# Minibinder design review: a Saccharibacteria transcriptional repressor

The target is a transcriptional repressor from a Candidatus Saccharibacteria bacterium, or possibly one domain of it.

Target sequence: MELEIKNLLKQQGFSATKTRMAVLGAILKMQPASMQQLISALPDVDRATVYRTVDLFVELNIAKKVHTGFKYRVELSDSFQEHHHHLTCLRCGTVLDVHTPEIEYAIDQTASSNGFRPVRHDLEIIGYCAQCS

Starting minibinder, 77 residues: SKIYEAKIRMTVSPKGEANKPEWLREFMKGNPVEVLMRLVFETDNDKKAEKIVKDFVKRLIKIFAGVTKVKVELTEQ

Predicted starting complex, target first:
Amino acid sequence: MELEIKNLLKQQGFSATKTRMAVLGAILKMQPASMQQLISALPDVDRATVYRTVDLFVELNIAKKVHTGFKYRVELSDSFQEHHHHLTCLRCGTVLDVHTPEIEYAIDQTASSNGFRPVRHDLEIIGYCAQCS
Amino acid sequence: SKIYEAKIRMTVSPKGEANKPEWLREFMKGNPVEVLMRLVFETDNDKKAEKIVKDFVKRLIKIFAGVTKVKVELTEQ
């Protein structure tokens, strides 16, 4: 999970700073979490930085806002809560399940840019694992 | 609106390894891989569907880094 999100941040030109990872950790522990809960859990991070980090995570589809009237709670986006993707070795048949947040982000950004509705997707990556290469 | 299926096959070389996601680098270990991506989506017409797939493929190429071959099949369901 954390490594996958670090890779997504890097892919999009952002650093996986200690502060950003601390905010992620708070979301993981407390979701669905109010902003007050997140801020209270992060006493060493100023309030404005917590808001900016949550907004970044929402923009990158790492997190989503779940609205209840004029208030909202924060949780991880659906793409980080499911296993959808397989890495398969052609020789030994080993299958690895991975979270691929970069792929989920690409789908969401293509939808935002073009106004289509994603229905479903599948990803399979095929090669030879280290043991068989 | 109509439902489309895009089948995208990419050959990904180990070149540019530092720009790849770590989960991919760890699997590849310096060997090429084949990527099979299937996207099912709903949009208004064929022209929009083609634009969507072109945009998506550009984003995939950026993610995988070192893509040497791309084959795309776009069909209406």

The site combines an exposed strand edge, target R117 to I126, with a helical face running from E102 to N114. The binder's second strand pairs with that edge, its second helix lies against the helical face, and its first helix covers a patch around target L87. All structures and outcomes here are computed, with none measured in a laboratory.

Mutations are always in the binder, and each mutant is compared with the running best, initially the starting design.

## F56L

Predicted binding after F56L is about unchanged. On the binder's second helix, leucine rests against target A106 and I107 as phenylalanine does, suggesting that this spot does not require an aromatic ring. The starting design remains the running best.

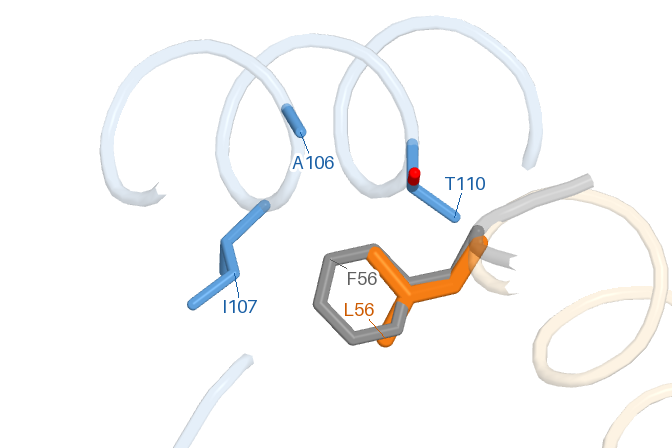
F56L beside target A106, I107 and T110, with the old side chain gray, the new one orange and target residues blue. Only one of the repeated predictions is pictured each time, with dashes for its possible hydrogen bonds; a bond that most other predictions lack is treated as absent in the text.

## L36F

With L36F in the binder, predicted affinity holds. Either residue at this second-strand position makes a backbone hydrogen bond with target E124 and touches I126, so the larger side chain appears to add little. L36 stays.

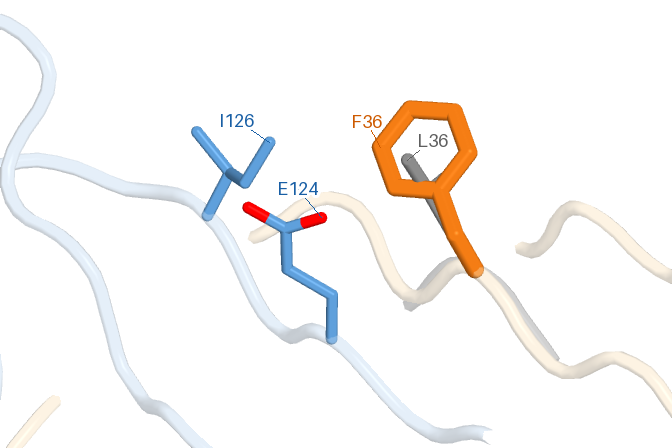
L36F with target E124 and I126.

## F27W/R38T

For F27W/R38T, the computed strength of binding grows. In the first helix, tryptophan keeps phenylalanine's contacts with target L87, T88, G127 and C129, trades L96 and I125 for C89, and adds a backbone hydrogen bond with A130.

On the strand, threonine retains the backbone bond to target D122. It gives up arginine's packing and salt bridge there, but also removes a positive charge near target R120. Either mutation could account for the gain, and both enter the running best.

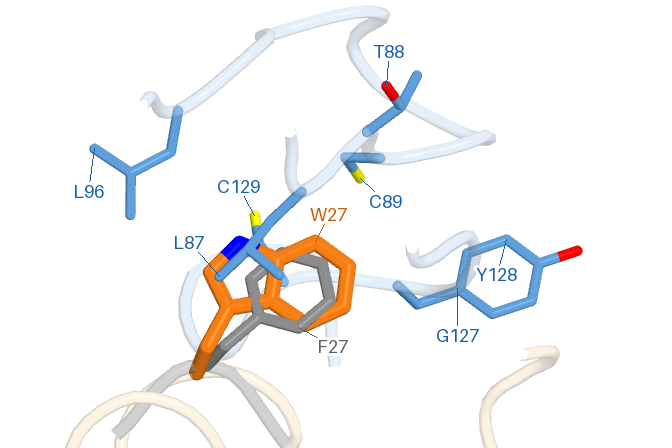
F27W among target L87, T88, C89, L96, G127 and C129.

## E42L

E42L is predicted to be affinity-neutral. This strand position loses its salt bridge to target R117, while keeping the backbone bond and packing there and reaching V119. The new nonpolar contact may offset the lost charge pair. E42 is retained.

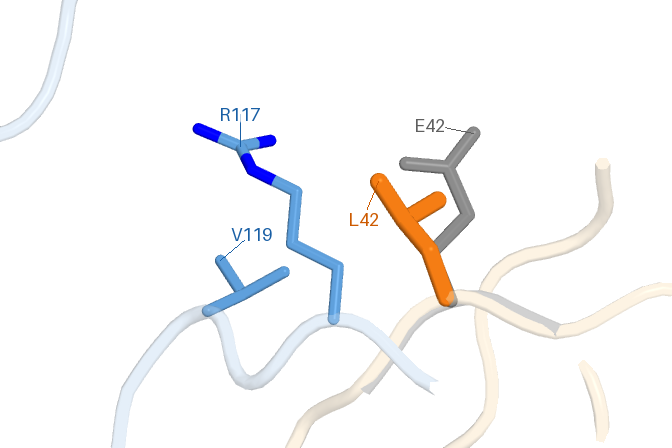
E42L next to target R117 and V119.

## L39F

For L39F, modelled binding persists essentially unchanged. Both side chains extend from the binder's strand to target I107 and F116, a hydrophobic patch that seems to accept either shape. The running best keeps L39.

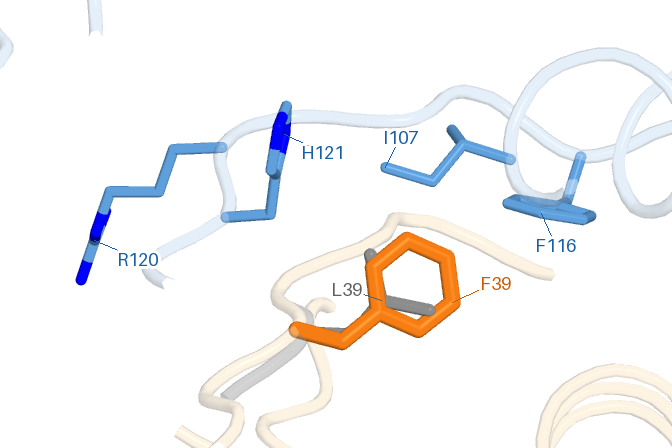
L39F with target I107, F116, R120 and H121.

## M37H

The interface after M37H is predicted to be less stable. Histidine still reaches from the strand to target I103 and L123 but loses H121, and binder W27 loses touch with target C89. A rigid, polar ring probably suits this largely nonpolar space less well than flexible methionine. The mutation is dropped.

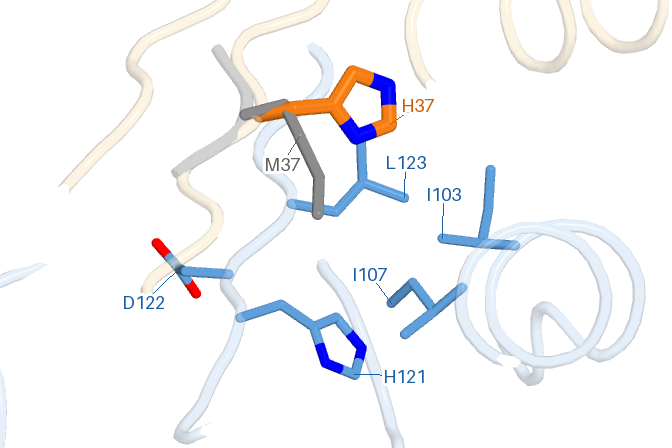
M37H among target I103, I107, H121 and L123.

## L36M/R59P

Computed binding after L36M/R59P is much the same. M36 keeps the strand pairing and the contact with target I126, and adds packing against E124. In the second helix, P59 touches only target A106, giving up arginine's contact with Q109 and its hydrogen bonds to T110 and S113. Proline also tends to disrupt helices, so the neutral result is not readily explained. Neither mutation is kept.

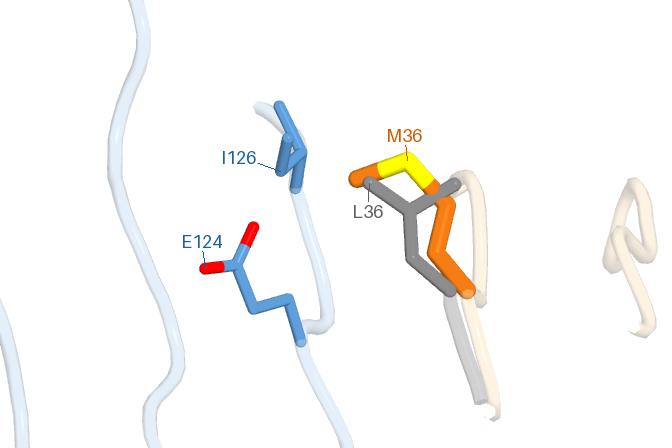
L36M beside target E124 and I126.

## F56T

When F56T goes into the binder, predicted affinity falls. In the running best, phenylalanine covers target A106, I107 and T110, whereas threonine only grazes T110. Binder M37, L39 and D55 also lose contacts along the target helix. Given the earlier tolerance of leucine, the position seems to need hydrophobic bulk. F56 stays.

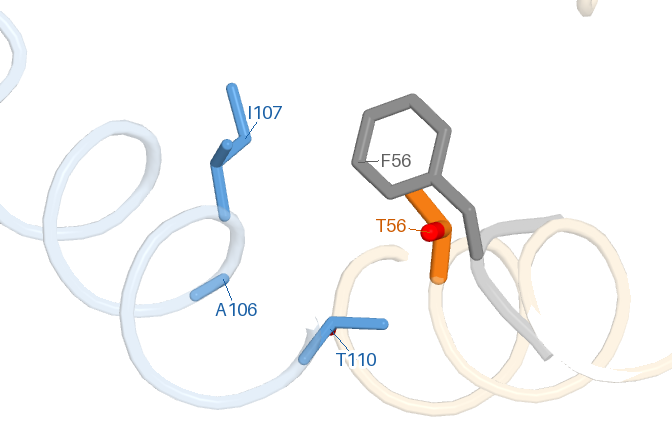
F56T facing target A106, I107 and T110.

## P21N/F64L

For P21N/F64L, the modelled strength of binding shrinks. The binder's loop proline sits against target E102, which asparagine scarcely reaches. In the second helix, F64 contacts target I103 and I125, while leucine finds no lasting partner. Either loss could matter, and the pair is discarded.

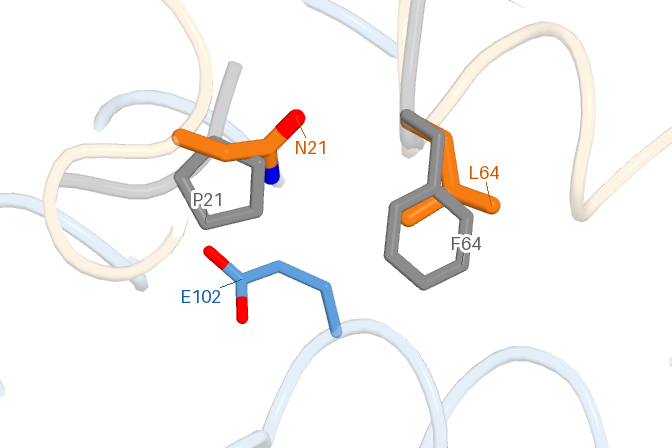
P21N/F64L with target E102, the old binder superimposed on the new pose.

## W27L/T38R

W27L/T38R is predicted to reduce affinity sharply. L27 touches only target L87 and V98, losing tryptophan's packing with T88, C89, G127 and C129 and the backbone bond to A130. Binder W23 and L24 shed contacts too. R38 regains its salt bridge to target D122, along with its closeness to R120.

This mutant differs from the starting design only at position 27, yet trails the running best by more, which suggests that a large aromatic helps seat the first helix. W27 and T38 stay.

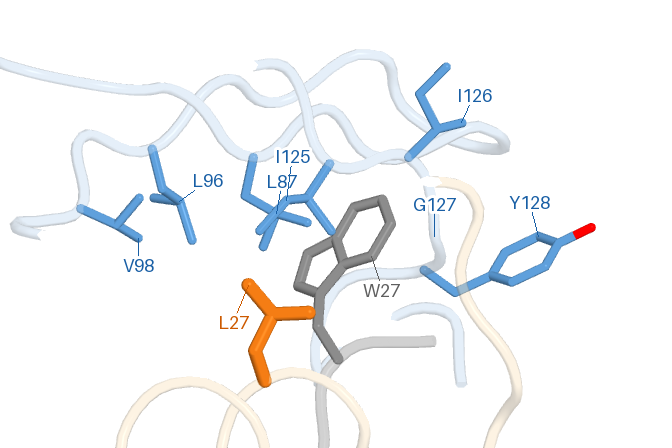
W27L among target L87, L96, V98, I125 and G127.

## E34S/F64A

For E34S/F64A, binding is expected to deteriorate. Serine preserves the strand's backbone bond with target I126, but alanine loses phenylalanine's hold on I103 and I125. The contacts point toward position 64, as they can for P21N/F64L, although neither mutant isolates it. Both mutations are dropped.

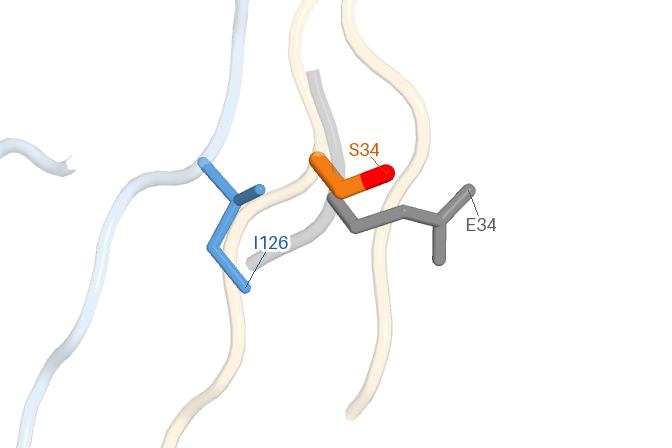
E34S opposite target I126.

## W27F/M37F

The modelled interface after W27F/M37F is less stable. F27 returns to target L96 and I125 at the expense of C89, C129 and the A130 backbone bond. F37 keeps methionine's partners, target I103, H121 and L123, while binder L39 loses target I107. The cost may come from the smaller ring at 27, crowding at 37, or both. The running best stands.

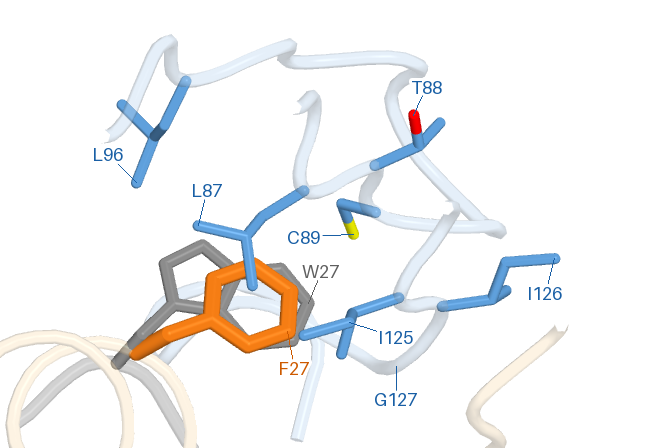
W27F with target L87, T88, C89, L96, I125 and G127.

## L39K

Predicted binding after L39K is reduced. Lysine still meets target F116 but no longer I107. Since leucine and phenylalanine both serve here, the likely cause is a charge placed in a hydrophobic patch. L39 is retained.

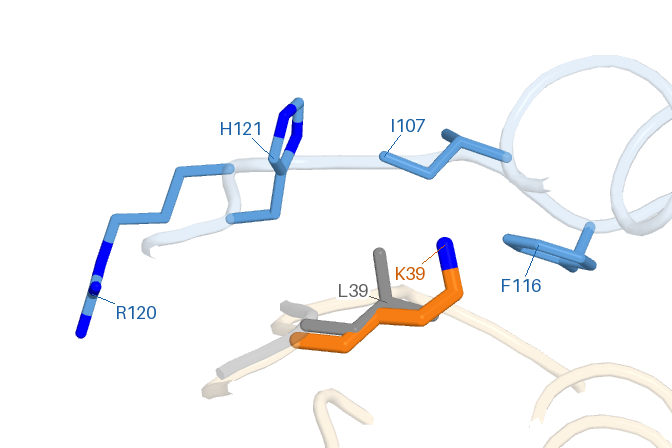
L39K near target I107, F116, R120 and H121.

## K29G

With K29G in the binder, predicted affinity rises. In the loop after the first helix, lysine's contact with target A130 gives way to a backbone hydrogen bond with Y128, although binder N31 loses its hydrogen bond to target S133. Glycine's conformational freedom plausibly lets the loop turn its backbone toward the target. G29 joins W27 and T38 in the running best.

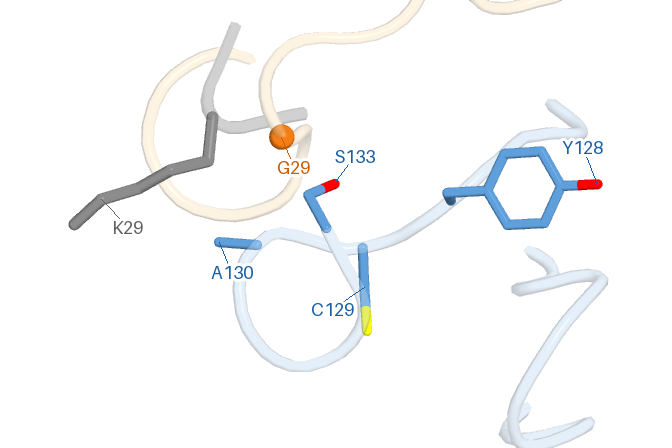
K29G beside target Y128, C129, A130 and S133.

## V40E

For V40E, the computed strength of binding holds steady. Glutamate keeps valine's backbone bonds and packing with target V119 and R120 and adds a salt bridge to R120. Such pairs often yield little when water competes for the charges, which may apply here. V40 stays.

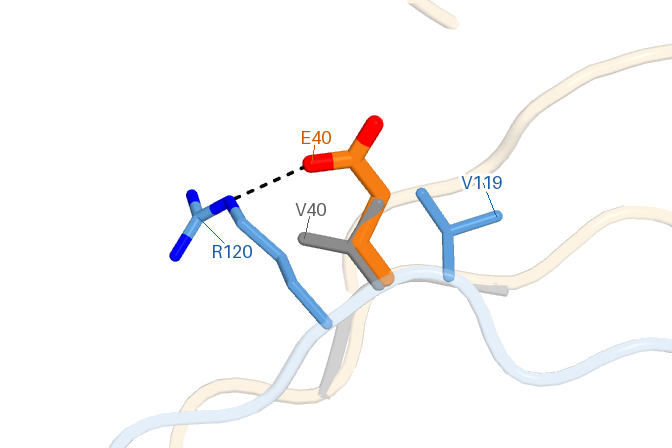
V40E with target V119 and R120.

## G16L/L36F

G16L/L36F is affinity-neutral in the prediction. Binder loop position 16 makes no consistent contact as either glycine or leucine. At 36, packing shifts from target E124 to I126 while the backbone bond to E124 remains, again suggesting a tolerant position. Neither mutation is carried forward.

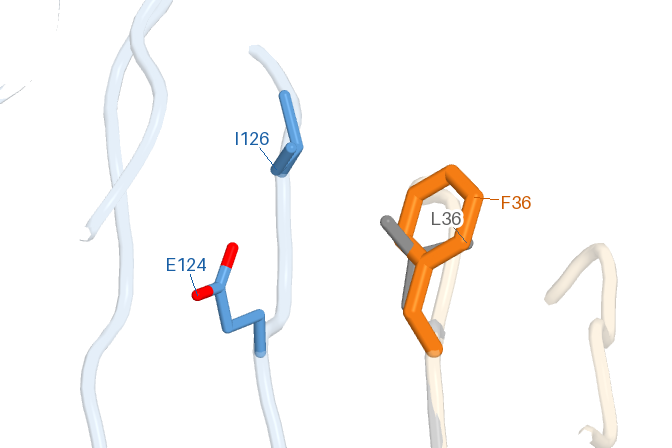
L36F alongside target E124 and I126.

## Final design: F27W/K29G/R38T

The best design overall carries F27W/K29G/R38T. It is predicted to bind far better than the starting design, and its interface is modelled with confidence.

Final sequence: SKIYEAKIRMTVSPKGEANKPEWLREWMGGNPVEVLMTLVFETDNDKKAEKIVKDFVKRLIKIFAGVTKVKVELTEQ

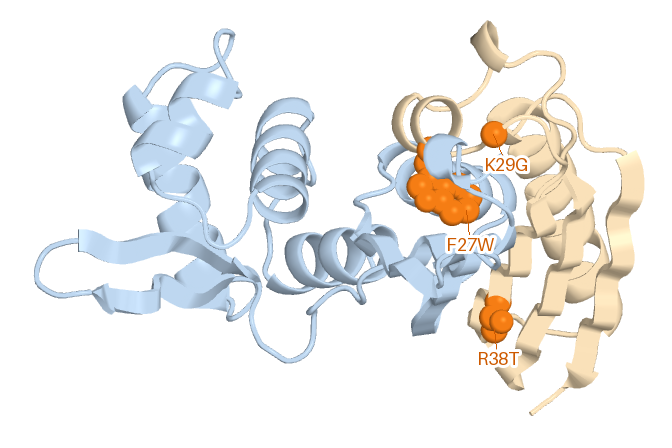
The final complex, with the target pale blue, the binder pale orange and the F27W/K29G/R38T positions as orange spheres.

## What this target wants from a binder

The predictions favor a binder strand, positions 34 to 42, paired backbone to backbone with target R117 to I126 and flanked by hydrophobic packing. On the binder, that means flexible methionine at 37, leucine or phenylalanine at 39 and 56, and probably phenylalanine at 64. They also favor tryptophan at 27 together with threonine at 38, and glycine at 29, where the loop backbone can reach target Y128.

Binder positions 36, 40 and 42 tolerate the substitutions tried, all of which preserve strand pairing, and salt bridges at 40 and 42 make little predicted difference. The changes to avoid are polar or charged side chains at 37, 39 and 56 and, on the evidence of paired mutations, smaller ones at 27 and 64.